The target is a DUF2258 domain-containing protein from Nitrososphaerota.

Target sequence: MPKLQTGTVIVGYYATKIRRALFAQNRELLKTGQLEASEVARAAGELNQKLYTALVEKLVLSKGDIVRVEIEYTVENSKIIWNFDSLKVGVYRRVDPDTVEAALKAIRQEKLQVEANG

Starting nanobody, numbered sequentially along the chain: QVQLQQSGGGLVQAGGSLRLSCAASGRTFSEEPMGWFRQAPGKEREFVGGIEDVGGYTTYADSVRGRFTISRDDAKATVYLQMNSLKPEDTAVYYCATPGLFFSYVYDGRGLIWGQGTQVTVSS

A model of the two together, with the target as the first chain:
Amino acid sequence: MPKLQTGTVIVGYYATKIRRALFAQNRELLKTGQLEASEVARAAGELNQKLYTALVEKLVLSKGDIVRVEIEYTVENSKIIWNFDSLKVGVYRRVDPDTVEAALKAIRQEKLQVEANG
Amino acid sequence: QVQLQQSGGGLVQAGGSLRLSCAASGRTFSEEPMGWFRQAPGKEREFVGGIEDVGGYTTYADSVRGRFTISRDDAKATVYLQMNSLKPEDTAVYYCATPGLFFSYVYDGRGLIWGQGTQVTVSS
């Protein structure tokens, strides 16, 4: 059973990654005419629209956050059929840059305090 | 942000040819599909054809298949619509389009970033 996987991708790119992967995985069927390019694009759009609802509308992720998507599908009668029961999505939010910088300042401040006490 | 600048178009006799251009400015054009649409007076905008970034696969509306050809030049960030054997019913404003963020489908007009439009008039 074919499986589409994005790996680690920013939210701002997931839709492009899914479309490109789906075309690449089905290149032989596209070449022989067993699938039409419009059907591959339609299927990618279907998945990407459902993911948009989950990732952008419900989870309110920013385009710099990280996702990983995997889902199985079949190709039957020149149609791509997603198995949504197999859909797995990993979601990773960035730590706020100011929080990161505050932690780094703690490291830098520890060094300065050692030097001032020396 | 991607912006699409169209050129070409004009008046041509039936049976003639025209080539439309759609140049992208901004970023990453070579990683996105591109579509062409048209709108005749009093009608809804309709899909004409599209080209994918991977493999260069093209799709055409039945009304233009065999007469229109889409190509892309990624070095110039430009997509072309070569229109041959033009008919009066091809008269319309032609628009190029590419998906906006989070969208990947160029065939039904949803979620697209649009060019400004180019008039094509085919006289009998």

All structures and changes in binding described here are computed predictions, not laboratory measurements.

The first candidate makes two replacements in the binder's CDR3, Y to K at position 105 and Y to F at position 107. Both tyrosines lie against a target helix, Y105 on A41 and R42, and Y107 on S38 and A41. The candidate ranks lower than the starting design, which remains the parent. It has no reliable pose, though a lysine beside target R42 could plausibly be repelled.

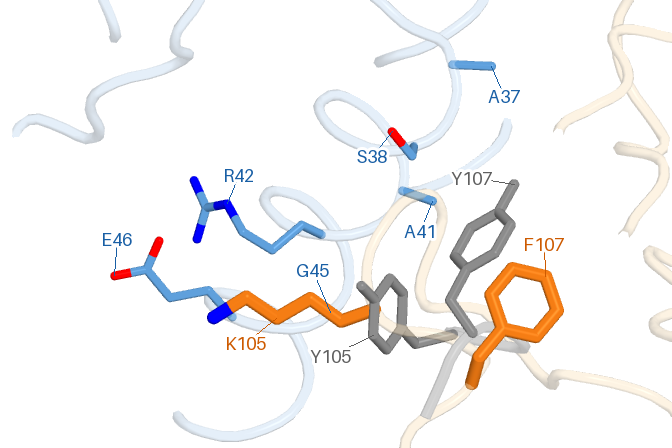
Y to K at 105 and Y to F at 107, overlaid on the parent's pose near target S38, A41 and R42, with old side chains gray, new ones orange and target residues blue. These views use one predicted model apiece and draw its polar contacts as dashes; the text counts only contacts that most of the models share.

Next come E to R at position 32, P to V at 33, Y to E at 57 and T to S at 59. Binder E32 hydrogen-bonds to target T16 and forms a salt bridge with R19, against which binder P33 rests. Binder Y57 covers target F23, L30 and A37, while binder T59 grazes A37 and S38. Together the replacements are predicted to diminish binding. The pose is uncertain, but reversing a charge beside R19 and putting a carboxylate on a hydrophobic patch both look costly.

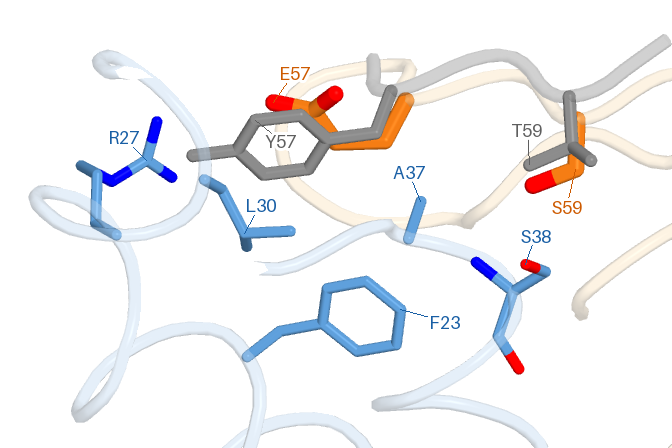
Y to E at 57 and T to S at 59, with target F23, L30, A37 and S38.

The third candidate combines E to D at position 52, T to L at 59, F to Y at 103 and Y to F at 105. Binder E52 pairs with target R19 and leans on F23. Binder T59 brushes target A37 and S38, F103 brushes target A15, and Y105 lies on target A41 and R42. This set ranks worse, with no dependable pose. The shorter aspartate might struggle to reach R19, but its effect cannot be separated from the others.

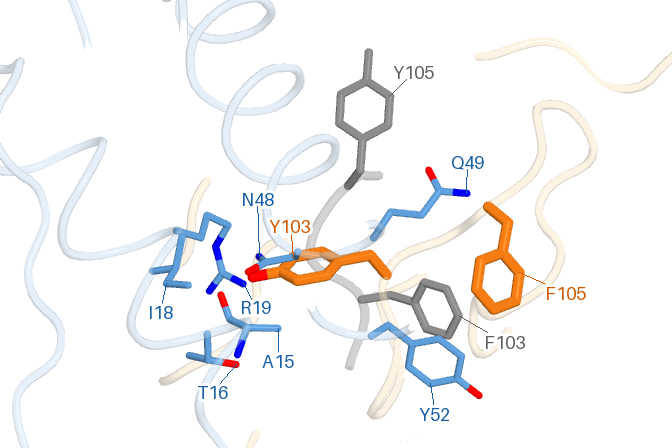
F to Y at 103 and Y to F at 105, overlaid on the parent's pose, with target A15, R19, N48 and Y52.

F to H at position 103 is then tried alone, replacing a ring that only skims target A15. It ranks lower, and the binder cannot be placed with confidence. So light a contact does not explain the loss.

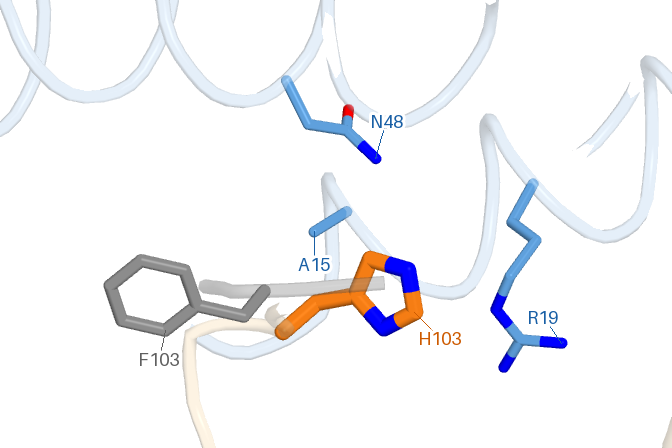
F to H at 103, beside target A15, R19 and N48.

Y to G at position 107 changes the residue lying over target S38 and A41. Binding is predicted to diminish. No trustworthy pose emerges, but glycine has nothing with which to cover these small helix residues, and it may also loosen CDR3.

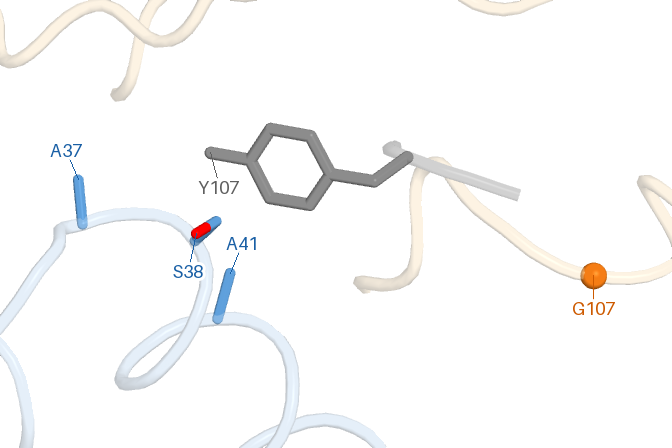
Y to G at 107, overlaid on the parent's pose by target A37, S38 and A41.

The next pair is D to A at position 53 and Y to Q at 105. Binder D53 forms salt bridges with target R19 and R20, and binder Y105 rests on A41 and R42. The candidate ranks about level with the parent, which is kept. The alanine just reaches R20, and the glutamine has no lasting contact. Meanwhile binder E31, E32 and V54 gain packing against target R20, T16 and A24, respectively, which may offset the losses.

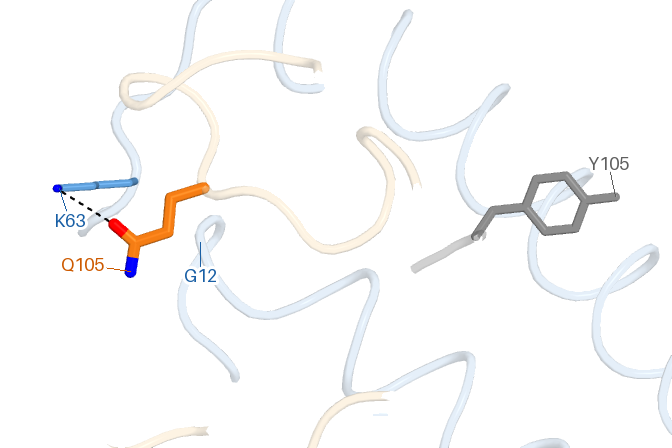
Y to Q at 105, with the parent overlaid on the new pose and target G12 and K63 drawn.

Two aromatic residues are exchanged next, Y to F at position 57 and F to Y at 102. Binder Y57 sits on target F23, L30 and A37, and binder F102 nestles among target V11, G12, Y14, Y52 and V56. This candidate ranks higher and becomes the parent. F57 now meets target F23, R27, L30 and K31, while Y102 keeps only target Y52. Binder E31 and V54 add packing on target R20 and A24. Without its hydroxyl, ring 57 may fit better along the aliphatic stems of R27 and K31, although either replacement could be responsible.

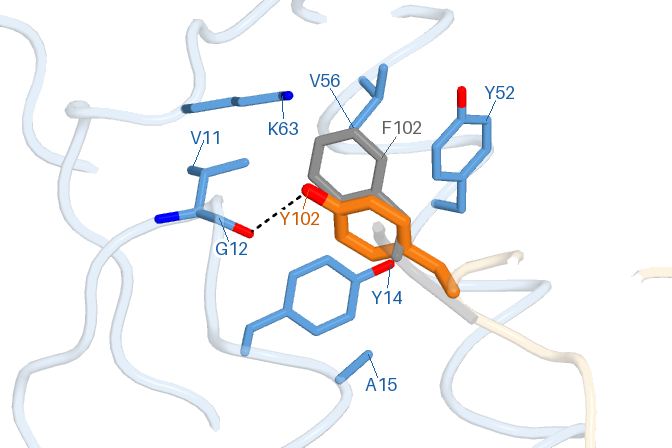
F to Y at 102, among target V11, Y14, Y52 and V56.

Four CDR3 replacements follow: G to R at position 100, F to H at 103, V to I at 106 and G to H at 111. None of these positions holds a steady target contact in the parent. The combination is predicted to boost binding, and all four are carried forward. Binder H103 brushes target A15 and the others stay clear, so contacts do not explain the gain. Replacing two glycines may restrain the loop. The same histidine at 103 ranked lower alone in the starting design, so it is either context dependent or outweighed here.

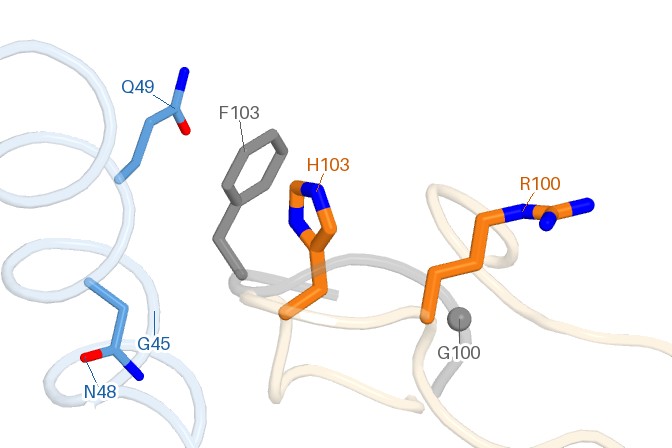
F to H at 103 and G to R at 100, with target G45, N48 and Q49.

The ninth candidate carries S to V at position 30, Y to W at 102, Y to D at 105 and Y to V at 107. Binder S30 grazes target R20, and in this parent Y102 touches target V11, Y14, Y52 and V56. Binder Y105 and Y107 together cover target A37, S38, A41 and R42. It ranks far worse. V30 still grazes R20 and W102 finds target G12, Y52, V56 and K63, but D105 and V107 lose hold of the helix. Stripping both rings from that surface is a likely cause, though the tryptophan may contribute.

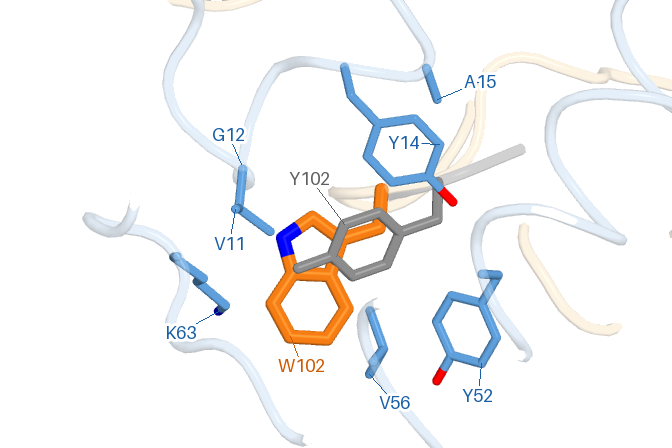
Y to W at 102, with target G12, Y52, V56 and K63.

H to I at position 103 alters a residue in glancing contact with target A15. The result ranks below the parent, and the isoleucine makes no steady contact. Its branched side chain may suit this loop's conformation less well, since the lost contact is so small.

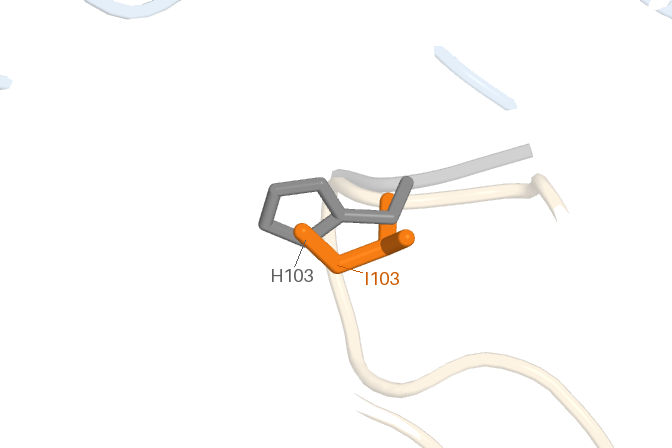
H to I at 103, with no target residue near enough to draw.

Another candidate brings V to P at position 54, G to R at 55, T to Q at 59 and Y to F at 102. Binder V54 lies against target R20, F23 and A24. Binder G55 skims target R27, T59 skims target A37 and S38, and Y102 contacts target V11, Y14, Y52 and V56. These changes are predicted to diminish binding. Q59 gains hydrogen bonds to target E36 and S38, but P54 and R55 have no stable contacts and F102 retains only target Y52. The added polar bonds apparently fail to repay the lost hydrophobic packing.

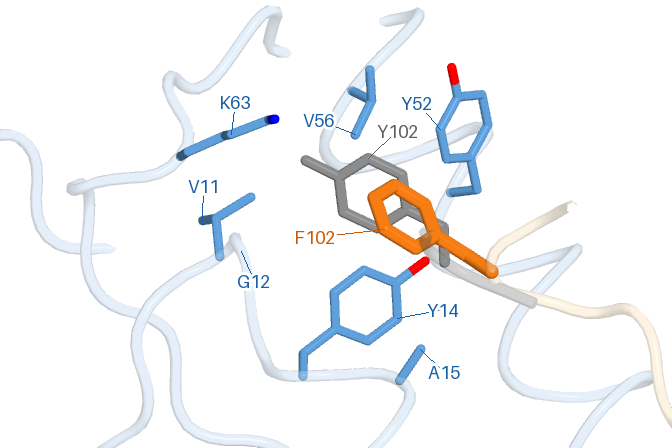
Y to F at 102, near target V11, Y14, Y52 and V56.

L to P at position 101 replaces a leucine that leans on target K63. The candidate ranks better and takes over as parent. Proline makes no persistent target contact, so the benefit is probably indirect: its ring restricts the backbone and may hold CDR3 in a shape that presents the neighbouring Y102 well.

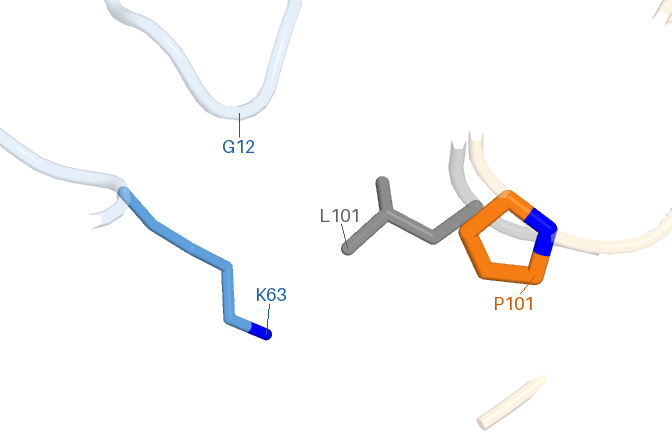
L to P at 101, by target G12 and K63.

On this parent come P to V at position 33, F to S at 57, Y to W at 102 and S to T at 104. Binder P33 touches target R19, F57 touches target R27, L30 and K31, and Y102 now touches target Y14, A15 and Y52. Binder S104 rests on target R19 and hydrogen-bonds to the backbone of A41 and G45. The set ranks much lower. V33 keeps R19, and W102 spreads over target G12, Y14, Y52, V56 and K63 while bonding to the V11 backbone. T104 touches target A15 and R19 and trades its backbone bonds for one to N48, and binder E31 gains a salt bridge to target R20. S57, however, hardly reaches the target. Losing that ring and the serine's backbone bonds may outweigh everything gained.

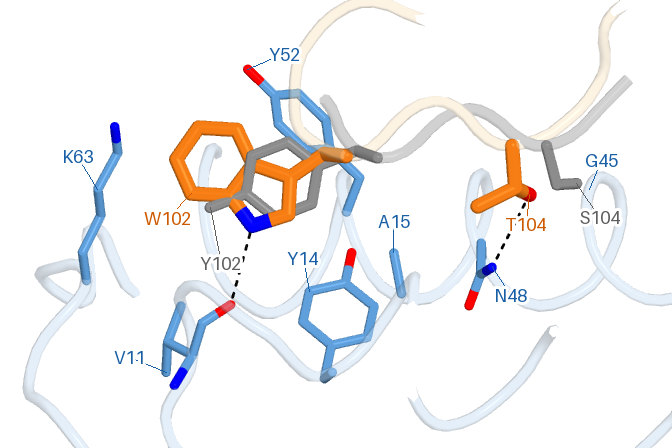
Y to W at 102 and S to T at 104, with target V11, Y14, G45, N48 and Y52.

G to P at position 55 changes a CDR2 residue that just brushes target R27. Predicted binding diminishes sharply. The proline keeps that light contact, but others shift: binder V54 loses target A24, F57 trades target K31 for F23, and Y102 trades target A15 for V56 and K63. The turn probably needs a backbone geometry that glycine allows and proline does not.

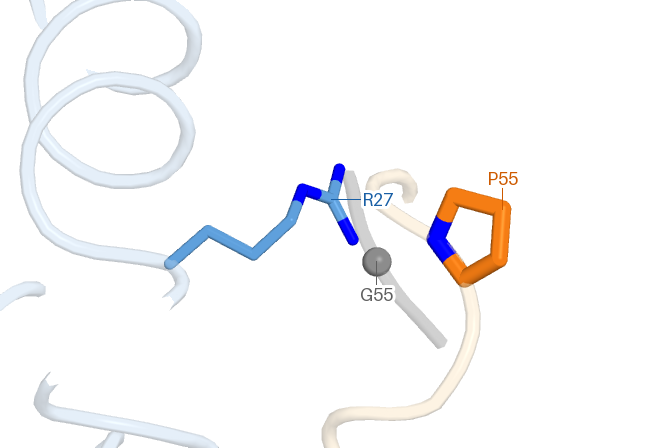
G to P at 55, next to target R27.

With D to S at position 53, the residue replaced is the one bridging target R19 and R20. This candidate ranks lower. Serine offers a hydrogen bond to R20 in place of the salt bridges, while binder E32 gains packing on target T16 and Y102 shifts from target A15 to V56. The negative charge seems useful here, though hardly indispensable, since alanine was tolerated in the starting design alongside another replacement.

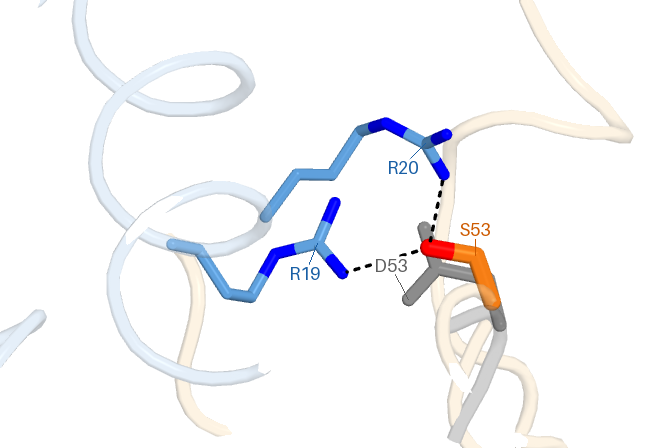
D to S at 53, facing target R19 and R20.

Y to R at position 105 exchanges the ring that now spans target S38, A41 and R42. It ranks far below the parent. Arginine holds only A41, while binder S104 gains a bond to target N48 and Y102 moves from target A15 to V56 and K63. Because glutamine was tolerated here in an earlier pair, the missing ring may be only part of the cost, with positive charge beside R42 adding to it.

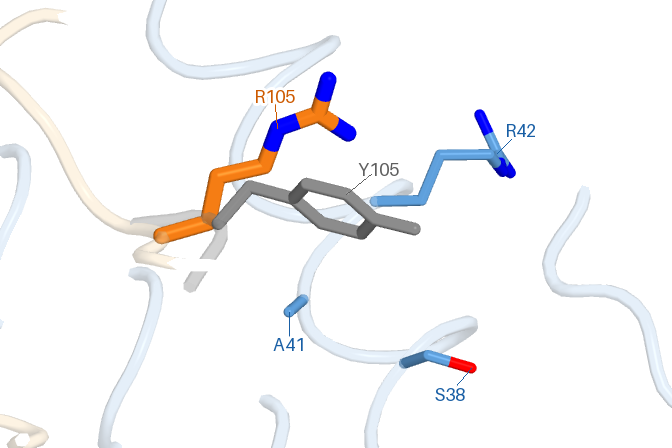
Y to R at 105, against target S38, A41 and R42.

F to H at position 57 replaces the ring lying on target R27, L30 and K31. The candidate ranks worse. Histidine settles on target F23, L30 and A37, as the original tyrosine did. Binder Y102 again swaps target A15 for V56, and S104 bonds to target N48. Both polar rings seem less suited than phenylalanine to the nonpolar stems of R27 and K31.

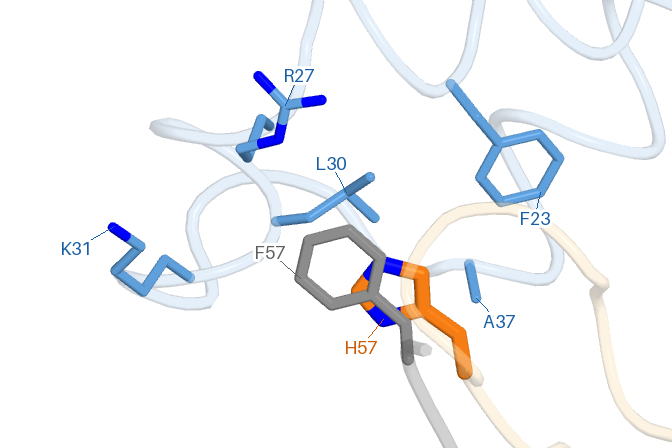
F to H at 57, among target F23, R27, L30, K31 and A37.

The best design overall is therefore the parent made by L to P at position 101, which also carries F57, R100, Y102, H103, I106 and H111. It ranks far higher than the start, and its interface is predicted with moderate confidence.

Final sequence: QVQLQQSGGGLVQAGGSLRLSCAASGRTFSEEPMGWFRQAPGKEREFVGGIEDVGGFTTYADSVRGRFTISRDDAKATVYLQMNSLKPEDTAVYYCATPRPYHSYIYDGRHLIWGQGTQVTVSS

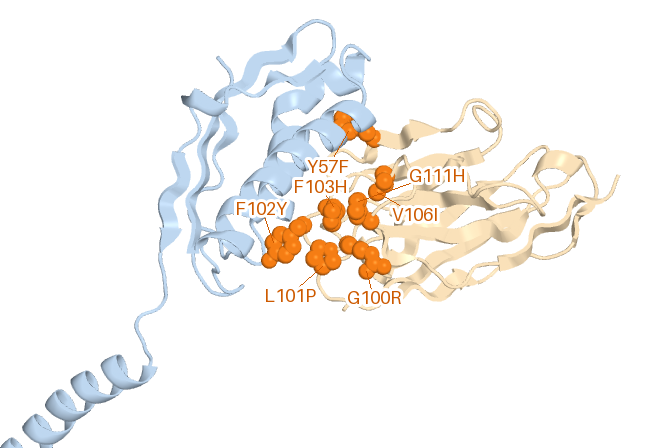
The final complex, with the target pale blue, the binder pale orange and side chains that differ from the start as orange spheres.

Against this target, the predictions favor acidic binder residues at 32, 52 and 53 around target R19 and R20, with binder E31 and P33 alongside. They favor nonpolar side chains further along that helix: valine at 54 against target F23 and A24, and phenylalanine at 57 against target R27, L30 and K31. In CDR3, the best-ranked arrangement has tyrosine at 102 on target Y14, A15 and Y52, serine at 104 bonding to the target backbone, and tyrosines at 105 and 107 covering the helix around target A41. Loop shape appears to matter too, with glycine preferred at 55, proline at 101 and, in the remodelled loop, histidine over isoleucine at 103. The predictions argue against proline at 55, a positive charge at 105, polar residues at 57 and loss of the ring at 107. Tryptophan at 102 appears only in combinations that rank far lower, so its wider contacts are no reason in themselves to choose it.